# Tuning a helical minibinder against a Coemansia ADF-H domain

The binder covers a helical face of an ADF-H domain-containing protein from Coemansia, where nonpolar side chains lie among lysines and arginines. Every structure here is modeled, so read each effect on binding as a prediction rather than a measurement.

Target: MGLCDNPEIQQAYEDVRDDKSETMWMLLEFDEATKADELRVTAKGTGDIEELKEKLSDDAPAFGYIRVPMANDELSQRTKFVLISWCGKNTKVMRRARLGIQKGELKRVIDSFSIEIPADDTDDLDAKEILLQLKKAGGANYDRQASDY

Starting binder: SEEIAKIEFDIRMLKDARENIRYLKRMVENAKDVTSKEEKKEQKELMAELKAREAKNERRIAEAEAKLAEAEANQ

The predicted pose of the binder on its target:
Amino acid sequence: MGLCDNPEIQQAYEDVRDDKSETMWMLLEFDEATKADELRVTAKGTGDIEELKEKLSDDAPAFGYIRVPMANDELSQRTKFVLISWCGKNTKVMRRARLGIQKGELKRVIDSFSIEIPADDTDDLDAKEILLQLKKAGGANYDRQASDY
Amino acid sequence: SEEIAKIEFDIRMLKDARENIRYLKRMVENAKDVTSKEEKKEQKELMAELKAREAKNERRIAEAEAKLAEAEANQ
């Protein structure tokens, strides 16, 4: 079974991206029984980044994907997507290196996001900082292009 | 042309992946928390995997650069 062959991963990804779905985020973790060779969807939620952060463990690597609603002065709320690569500080170097390889494989399925945030501490996932990074990534240039309706 | 721009984008992505593979090789090679027999075996196996991925990546870069040269010649 391939790393991302679980069809639940694609379904959860589509749920997070769907404007009509209540799902705001998903968490992917490794199945410890398979020596971390397979990812599974272990959590989904309708809350914000604080809810996702509660599911992270210093002892277990994970990938998060989250919808972030953004306010705009000239437009209704816009939505941006963030890929989170969680690798706790206690993770052995060999595991960390393998995660780097596995992240590349995951991006073939999770192929659309605004920014990627590597994190080894929940302080790396500050809501205000994430909003700032999202604004920089699509901010001034994106707002000017959006007026081309 | 759009074909050339796409090929140039692909080459840039492949070269970025090459640098990531090189970074991971250095991380694995320099790991200081590898102490058991099993961990040393894993280190050797992972280095072999990274070398194989690097070789494949180099072939893809060479193929993409050849594709770019052909596309430029056909303008």
């Amino acid at each position: 079974m391939g790393l991302c062959d679980n069809p639940e991963i694609q379904q959860a990804y589509e749920d997070v991206r769907d404007d009509k779905s209540e799902t705001m985020w998903m968490l992917l973790e490794f199945d410890e029984a398979t020596k971390a060779d397979e990812l599974r969807v272990t959590a989904k939620g309708t809350g914000d980044i604080e809810e996702l952060k509660e599911k992270l463990s210093d002892d277990a690597p994970a990938f998060g994907y989250i919808r972030v609603p953004m306010a705009n002065d000239e437009l209704s709320q816009r939505t941006k997507f963030v890929l989170i690569s969680w690798c706790g500080k206690n993770t052995k170097v060999m595991r960390r290196a393998r995660l780097g390889i596995q992240k590349g494989e995951l991006k073939r399925v999770i192929d659309s996001f605004s920014i990627e945030i590597p994190a080894d501490d929940t302080d790396d996932l500050d809501a205000k900082e994430i909003l700032l990074q999202l604004k920089k990534a699509g901010g001034a240039n994106y707002d000017r292009q959006a007026s081309d309706y | 042309s759009e074909e050339i721009a796409k090929i140039e984008f692909d080459i840039r992505m492949l070269k970025d992946a090459r640098e990531n593979i090189r970074y991971l090789k250095r991380m694995v090679e320099n790991a200081k928390d590898v102490t058991s027999k099993e961990e040393k075996k894993e280190q050797k196996e992972l280095m072999a995997e990274l070398k194989a991925r690097e070789a494949k990546n180099e072939r893809r870069i060479a193929e993409a650069e050849a594709k770019l040269a052909e596309a430029e010649a056909n303008q």

The binder has 75 residues, and all target residues named here carry higher numbers. Each round mutates the current lead, initially the starting design.

## Round 1: L46N and L50E

In the binder's second helix, L46 packs against target M94 and L50 against target I101. Together, L46N and L50E give a much worse predicted binder. No reliable pose emerges, probably because polar groups cover these nonpolar side chains poorly.

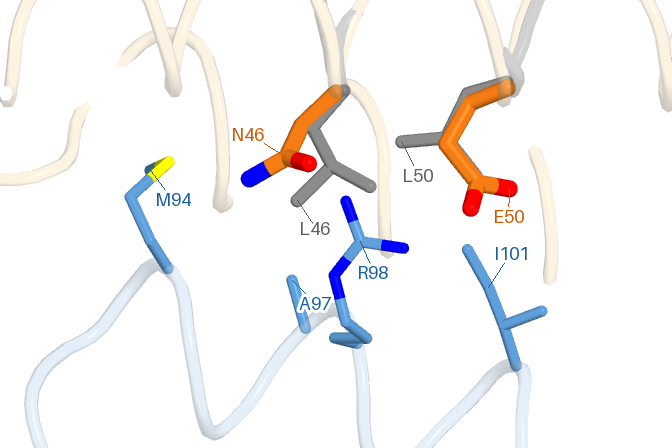
L46N and L50E overlaid on the earlier pose, with old side chains gray, new ones orange and target M94, A97, R98 and I101 blue. Throughout, dashed lines are the polar contacts of just the one model drawn; the text counts only contacts that most of the models share.

## Round 2: E39K

E39, in the second helix, forms a salt bridge with target K92. The computed reading of E39K is a probable large loss in affinity. The pose becomes uncertain, plausibly because repulsion between lysines replaces an attraction.

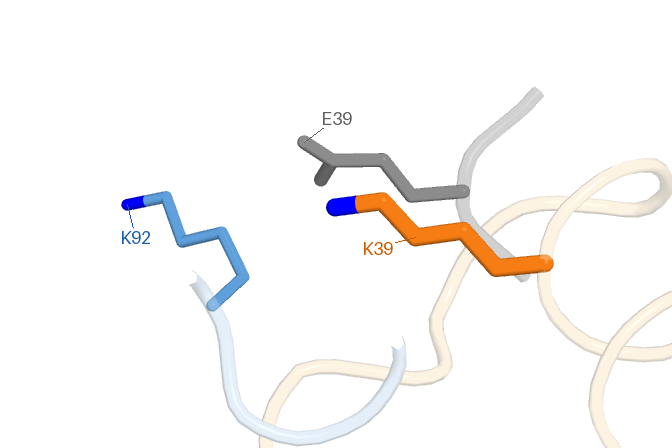
E39K with target K92.

## Round 3: L24K and L46F

L24, in the first helix, rests on target A97 and G100, while L46 touches M94. Consider L24K with L46F: predicted affinity is sharply lowered. No dependable pose remains. Burying a lysine could be costly, but this round cannot separate the mutations.

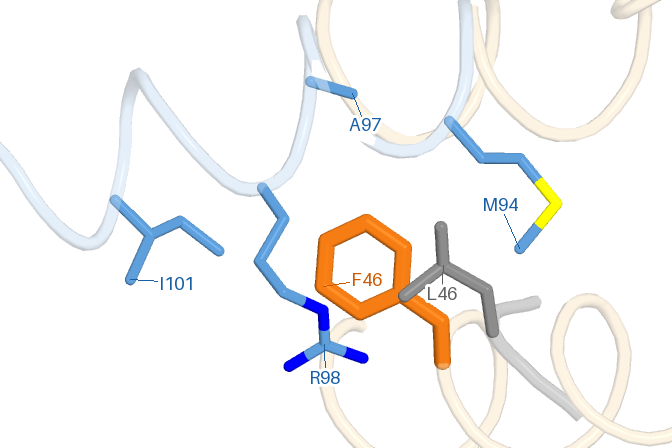
L46F with target M94, A97, R98 and I101.

## Round 4: M27Q and D33E

First-helix M27 covers target V93, R96 and A97. Loop residue D33 touches K92 and V93 and hydrogen-bonds to the V93 backbone. With M27Q and D33E, the binder is expected to bind less strongly. Its placement is unclear; either added polarity or a longer acid could disturb the fit around V93.

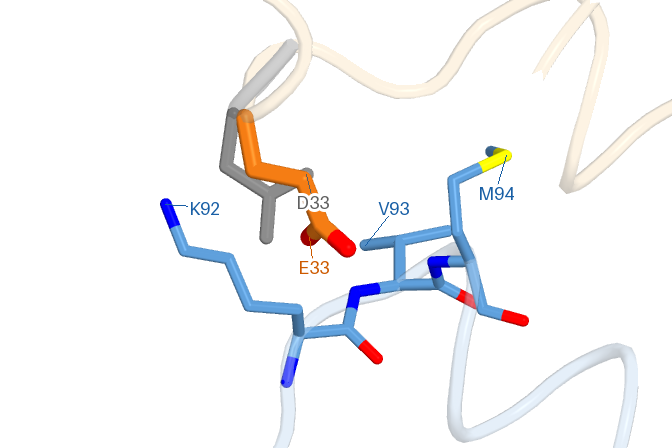
D33E overlaid on the earlier pose, with target K92, V93 and M94.

## Round 5: E39D and N57L

E39 pairs with target K92, whereas N57, farther along the second helix, has no lasting contact. E39D with N57L yields a better predicted binder. D39 loses the salt bridge, but L57 and binder A17 now pack against target Y149, and binder R60 no longer sits near the like-charged R108. Covering the aromatic ring may explain the gain, though neither mutation is tested alone. Both enter the current lead.

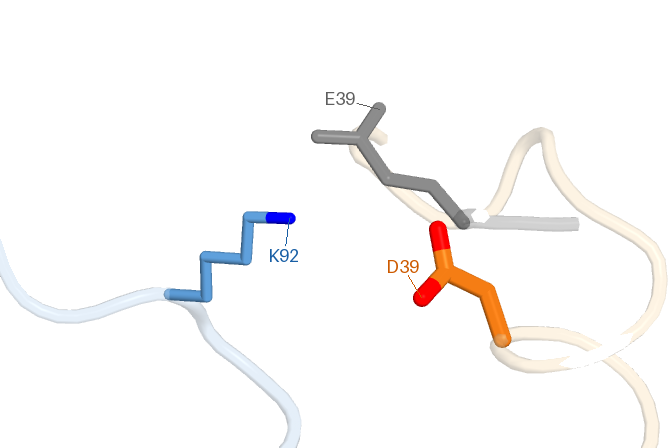
E39D with target K92.

## Round 6: M27F

M27 lies across target V93, R96 and A97. For M27F, the models point to a large loss in affinity. F27 keeps R96 and A97, but it and binder A31 and D33 all lose V93, including the backbone hydrogen bond. The rigid ring seems to displace the loop.

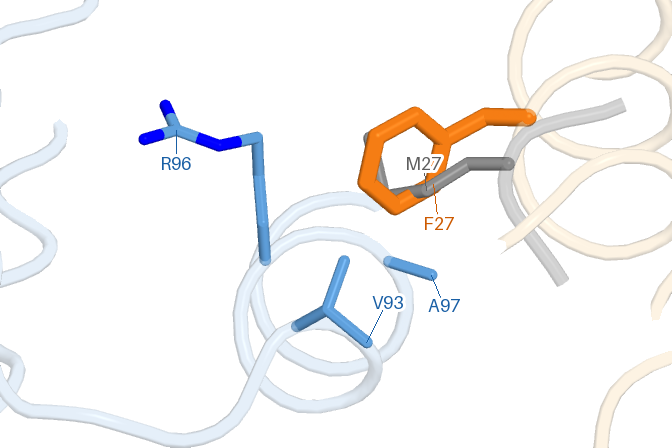
M27F with target V93, R96 and A97.

## Round 7: L24Q

In the current lead, L24 sits against target G100. L24Q greatly lowers predicted affinity. No convincing pose is found. Glycine leaves a shallow surface that a nonpolar side chain probably covers better than an amide does.

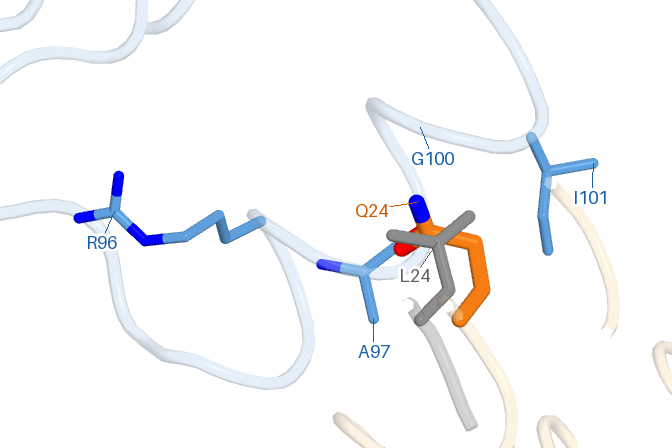
L24Q with target R96, A97, G100 and I101.

## Round 8: L14W

L14, in the first helix, makes no consistent target contact. With L14W, the binder should bind about as strongly in the models. Tryptophan finds no steady partner either, which likely explains the indifference. L14 stays.

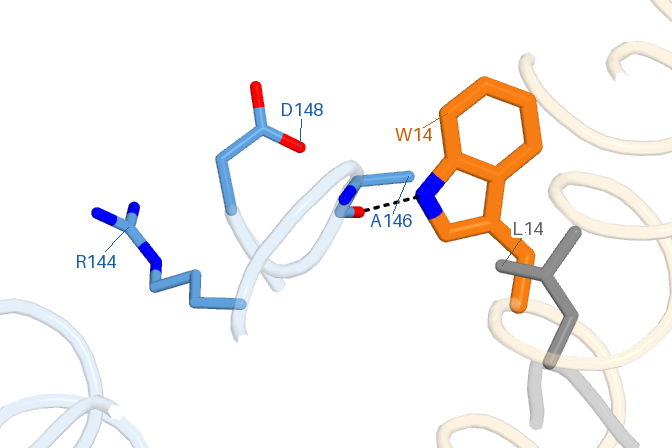
L14W with target R144, A146 and D148.

## Round 9: L46F

L46 now touches target M94 and R98. L46F alone brings essentially no predicted change in binding. The ring additionally reaches A97 and I101, as does binder L24, so more contact need not mean improvement. This tolerance points toward L24K as the problem in round 3, although the lead has since changed. L46 stays.

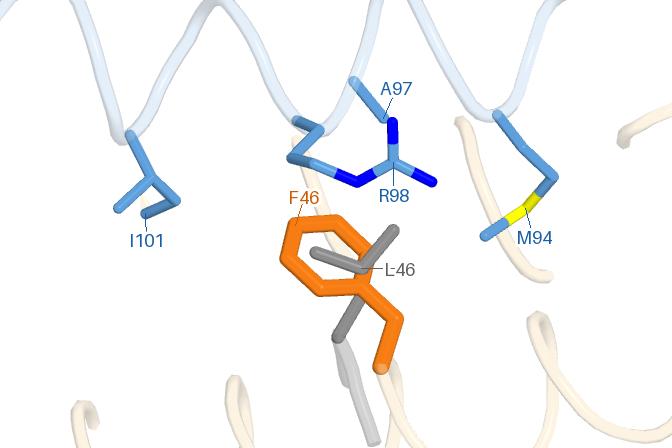
L46F with target M94, A97, R98 and I101.

## Round 10: E49L and R60N

In the second helix, E49 packs on target I101 and R60 grazes Y149. E49L with R60N probably costs much affinity, as computed. L49 only brushes I101, N60 only brushes D148, and binder M27 loses R96. Removing charges that complement the target may matter, but the contacts do not settle it.

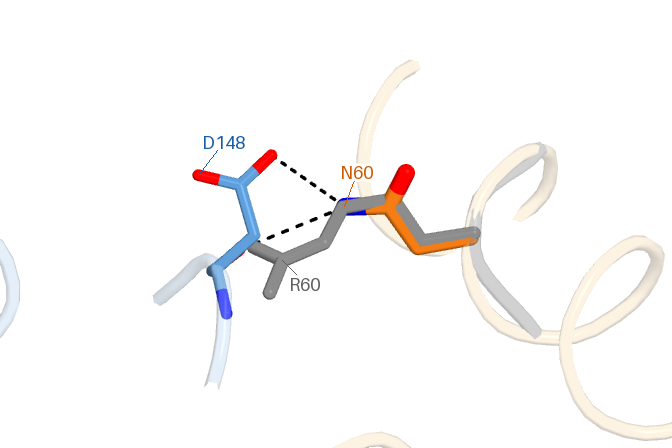
R60N with target D148, the old binder overlaid on the new pose.

## Round 11: N20E and R59E

Neither N20, in the first helix, nor R59, in the second, holds a steady target contact. N20E with R59E raises predicted affinity. E20 forms a salt bridge with target K103 and binder L24 gains I101, while E59 remains unengaged. The new charge pair is a plausible, unisolated cause. Both mutations join the current lead.

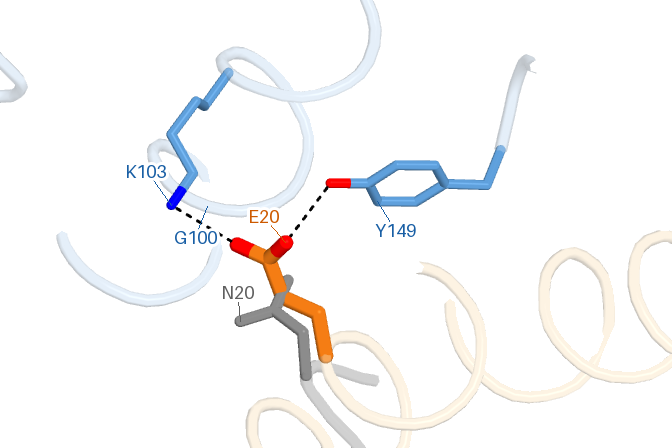
N20E with target G100, K103 and Y149.

## Round 12: E20Y and D39S

E20 pairs with target K103, and in this lead D39 pairs with K92. With E20Y and D39S, weaker binding is expected. Y20 packs on G100, K103 and Y149 and hydrogen-bonds to K103, but S39 holds nothing, and binder D33 loses its backbone hydrogen bond. The new contacts apparently cannot offset these changes, including two lost salt bridges.

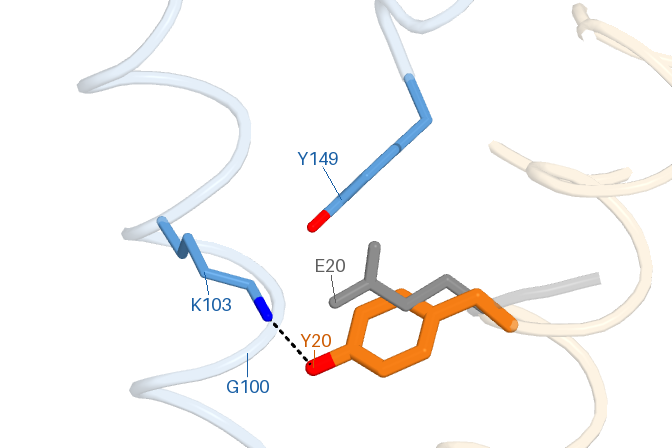
E20Y with target G100, K103 and Y149.

## Round 13: V28L and E42D

First-helix V28 and second-helix E42 both touch target M94. V28L with E42D makes a far worse predicted binder. Both retain M94 and L28 adds A97, but the pose shifts: binder L24 loses I101, and D33 loses K92 and its hydrogen bond to V93. Altered packing around M94 may move the whole binder.

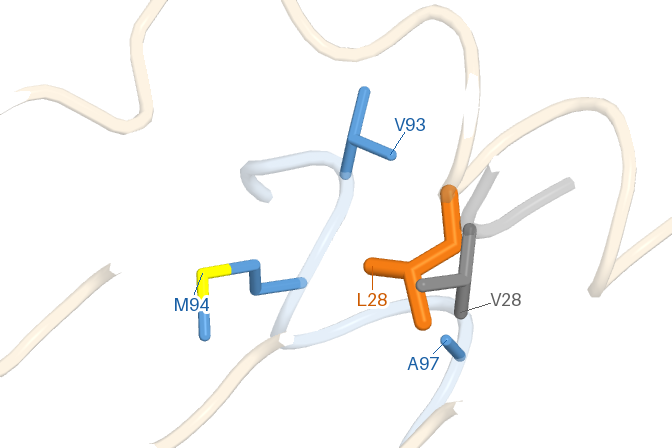
V28L with target V93, M94 and A97.

## Round 14: V28L

V28 packs against target M94. The modeled result of V28L alone is a likely loss in affinity. The pose again shifts, breaking the same L24 and D33 contacts despite a new salt bridge from binder E42 to R98. Leucine seems too bulky here, and the milder loss suggests that E42D adds harm in round 13.

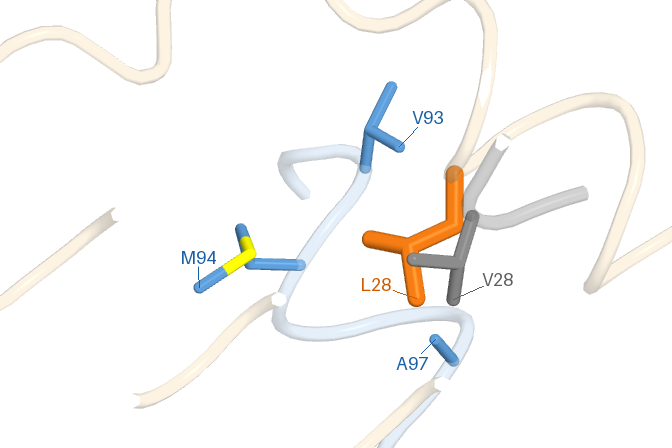
V28L with target V93, M94 and A97.

## Round 15: A52R

A52, in the second helix, has no stable target contact. Consider A52R: predicted affinity is raised. R52 has no stable partner either. Elsewhere, binder R60 gains a hydrogen bond to target S147, and E20 approaches the like-charged E116. These contacts do not clearly explain the gain. A52R is carried forward.

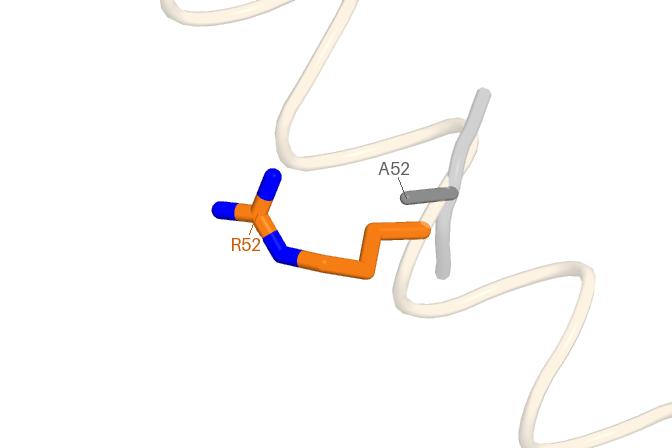
A52R, with no target residue close enough to draw.

## Round 16: A17P and D33Y

First-helix A17 touches target Y149, and D33 hydrogen-bonds to the V93 backbone. With A17P and D33Y, the binder is predicted to bind much less strongly. P17 keeps Y149, but Y33 disengages, and binder M13, E20 and L24 lose contacts. Proline may distort the helix while tyrosine forfeits the loop's hydrogen bond.

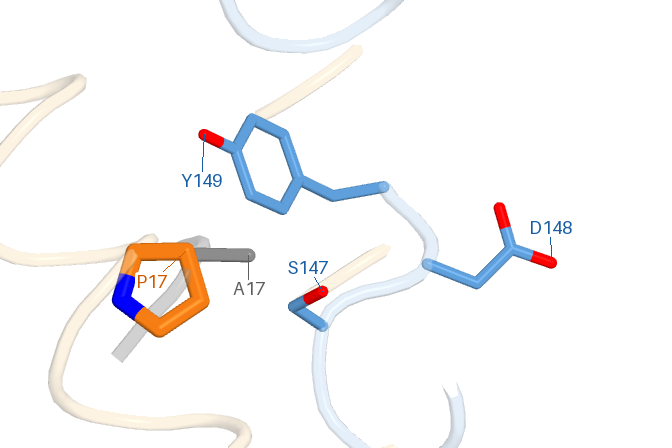
A17P with target S147, D148 and Y149.

## Round 17: L14A and V28D

L14 now grazes target S147, and V28 sits on M94. L14A with V28D gives a much poorer computed binder. No trustworthy pose results. Placing a charge against methionine is the likelier cause, though alanine could also loosen the binder's fold.

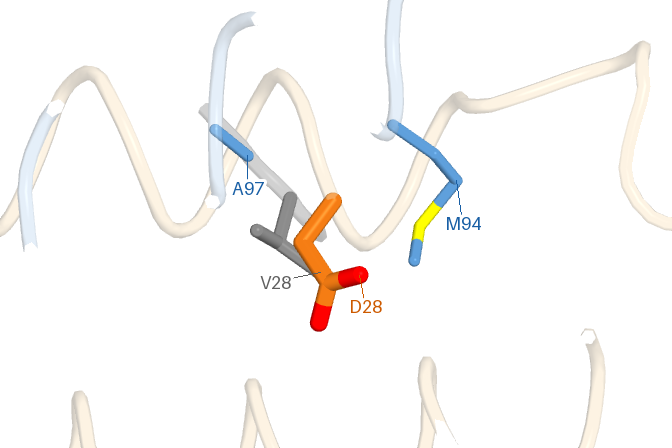
V28D with target M94 and A97.

## Round 18: E42F

E42 lies against target M94. For E42F, the prediction is a probable steep loss in affinity. The binder has no well-defined placement. The ring may crowd M94 while removing an acid from a positively charged neighborhood.

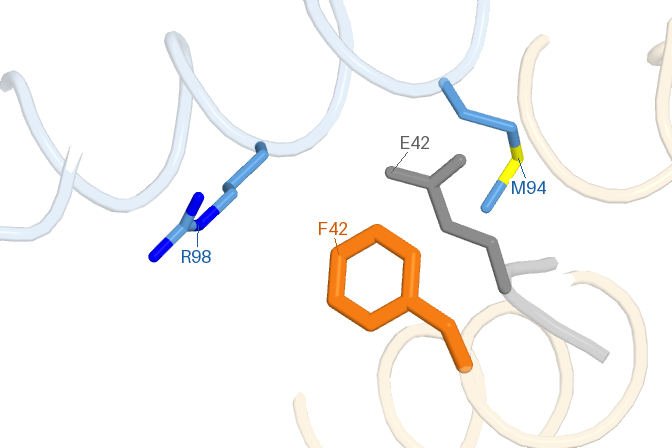
E42F with target M94 and R98.

## Round 19: L24V and L46M

L24 covers target G100 and I101, while L46 touches M94 and R98. L24V with L46M markedly lowers predicted affinity. M46 adds A97 and I101, but V24 reaches only A97, and binder M13, E20 and D33 lose packing. Since position 46 tolerates phenylalanine, valine's shorter reach is the stronger suspect.

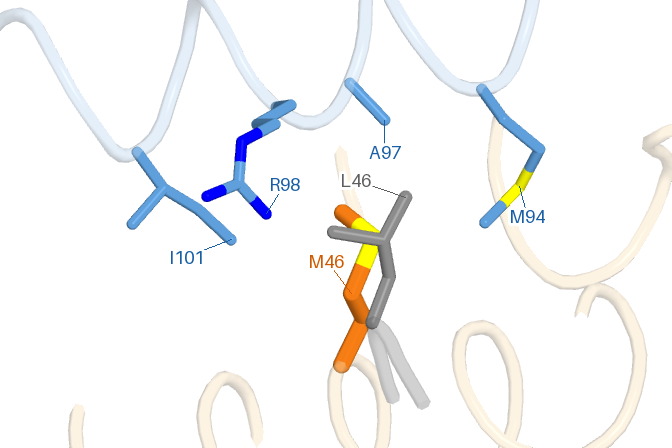
L46M with target M94, A97, R98 and I101.

## The final design

The best design is the lead from round 15, carrying N20E, E39D, A52R, N57L and R59E. It is predicted to bind far better than the start, with a confidently modeled interface.

Final binder: SEEIAKIEFDIRMLKDAREEIRYLKRMVENAKDVTSKEDKKEQKELMAELKRREAKLEERIAEAEAKLAEAEANQ

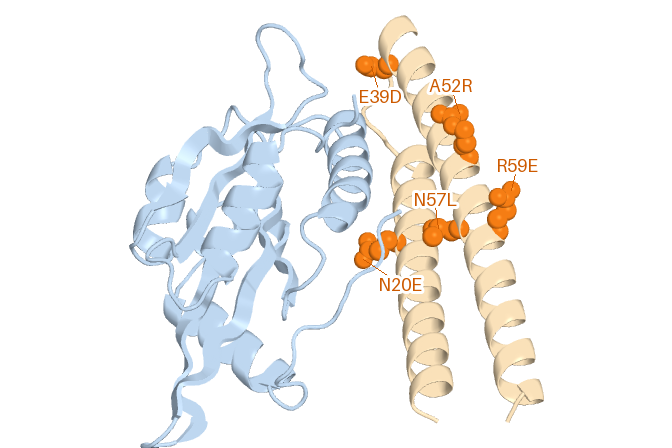
The final complex, target pale blue and binder pale orange, with side chains that differ from the start as orange spheres.

## What this target wants

The predictions favor closely fitted nonpolar coverage of target V93, M94, A97, G100 and I101. On the binder, that means leucine at 24, flexible methionine at 27, compact valine at 28, leucine or phenylalanine at 46, and leucine at 50. Binder A17, I21 and L57 extend this coverage to target Y149.

Around that core, the models favor binder D33 bonding to the V93 backbone, an acid at 39 facing K92, and glutamate at 42 beside M94. The lead also keeps an acid at 20, although its K103 salt bridge does not persist, and uses R53 and R60 to pair with target E105 and D148.

The predictions disfavor polar groups in the nonpolar patch, a positive charge facing K92, and extra bulk at binder positions 27, 28 or 42. Added contacts appear to be a poor trade when they unseat the binder's loop from V93.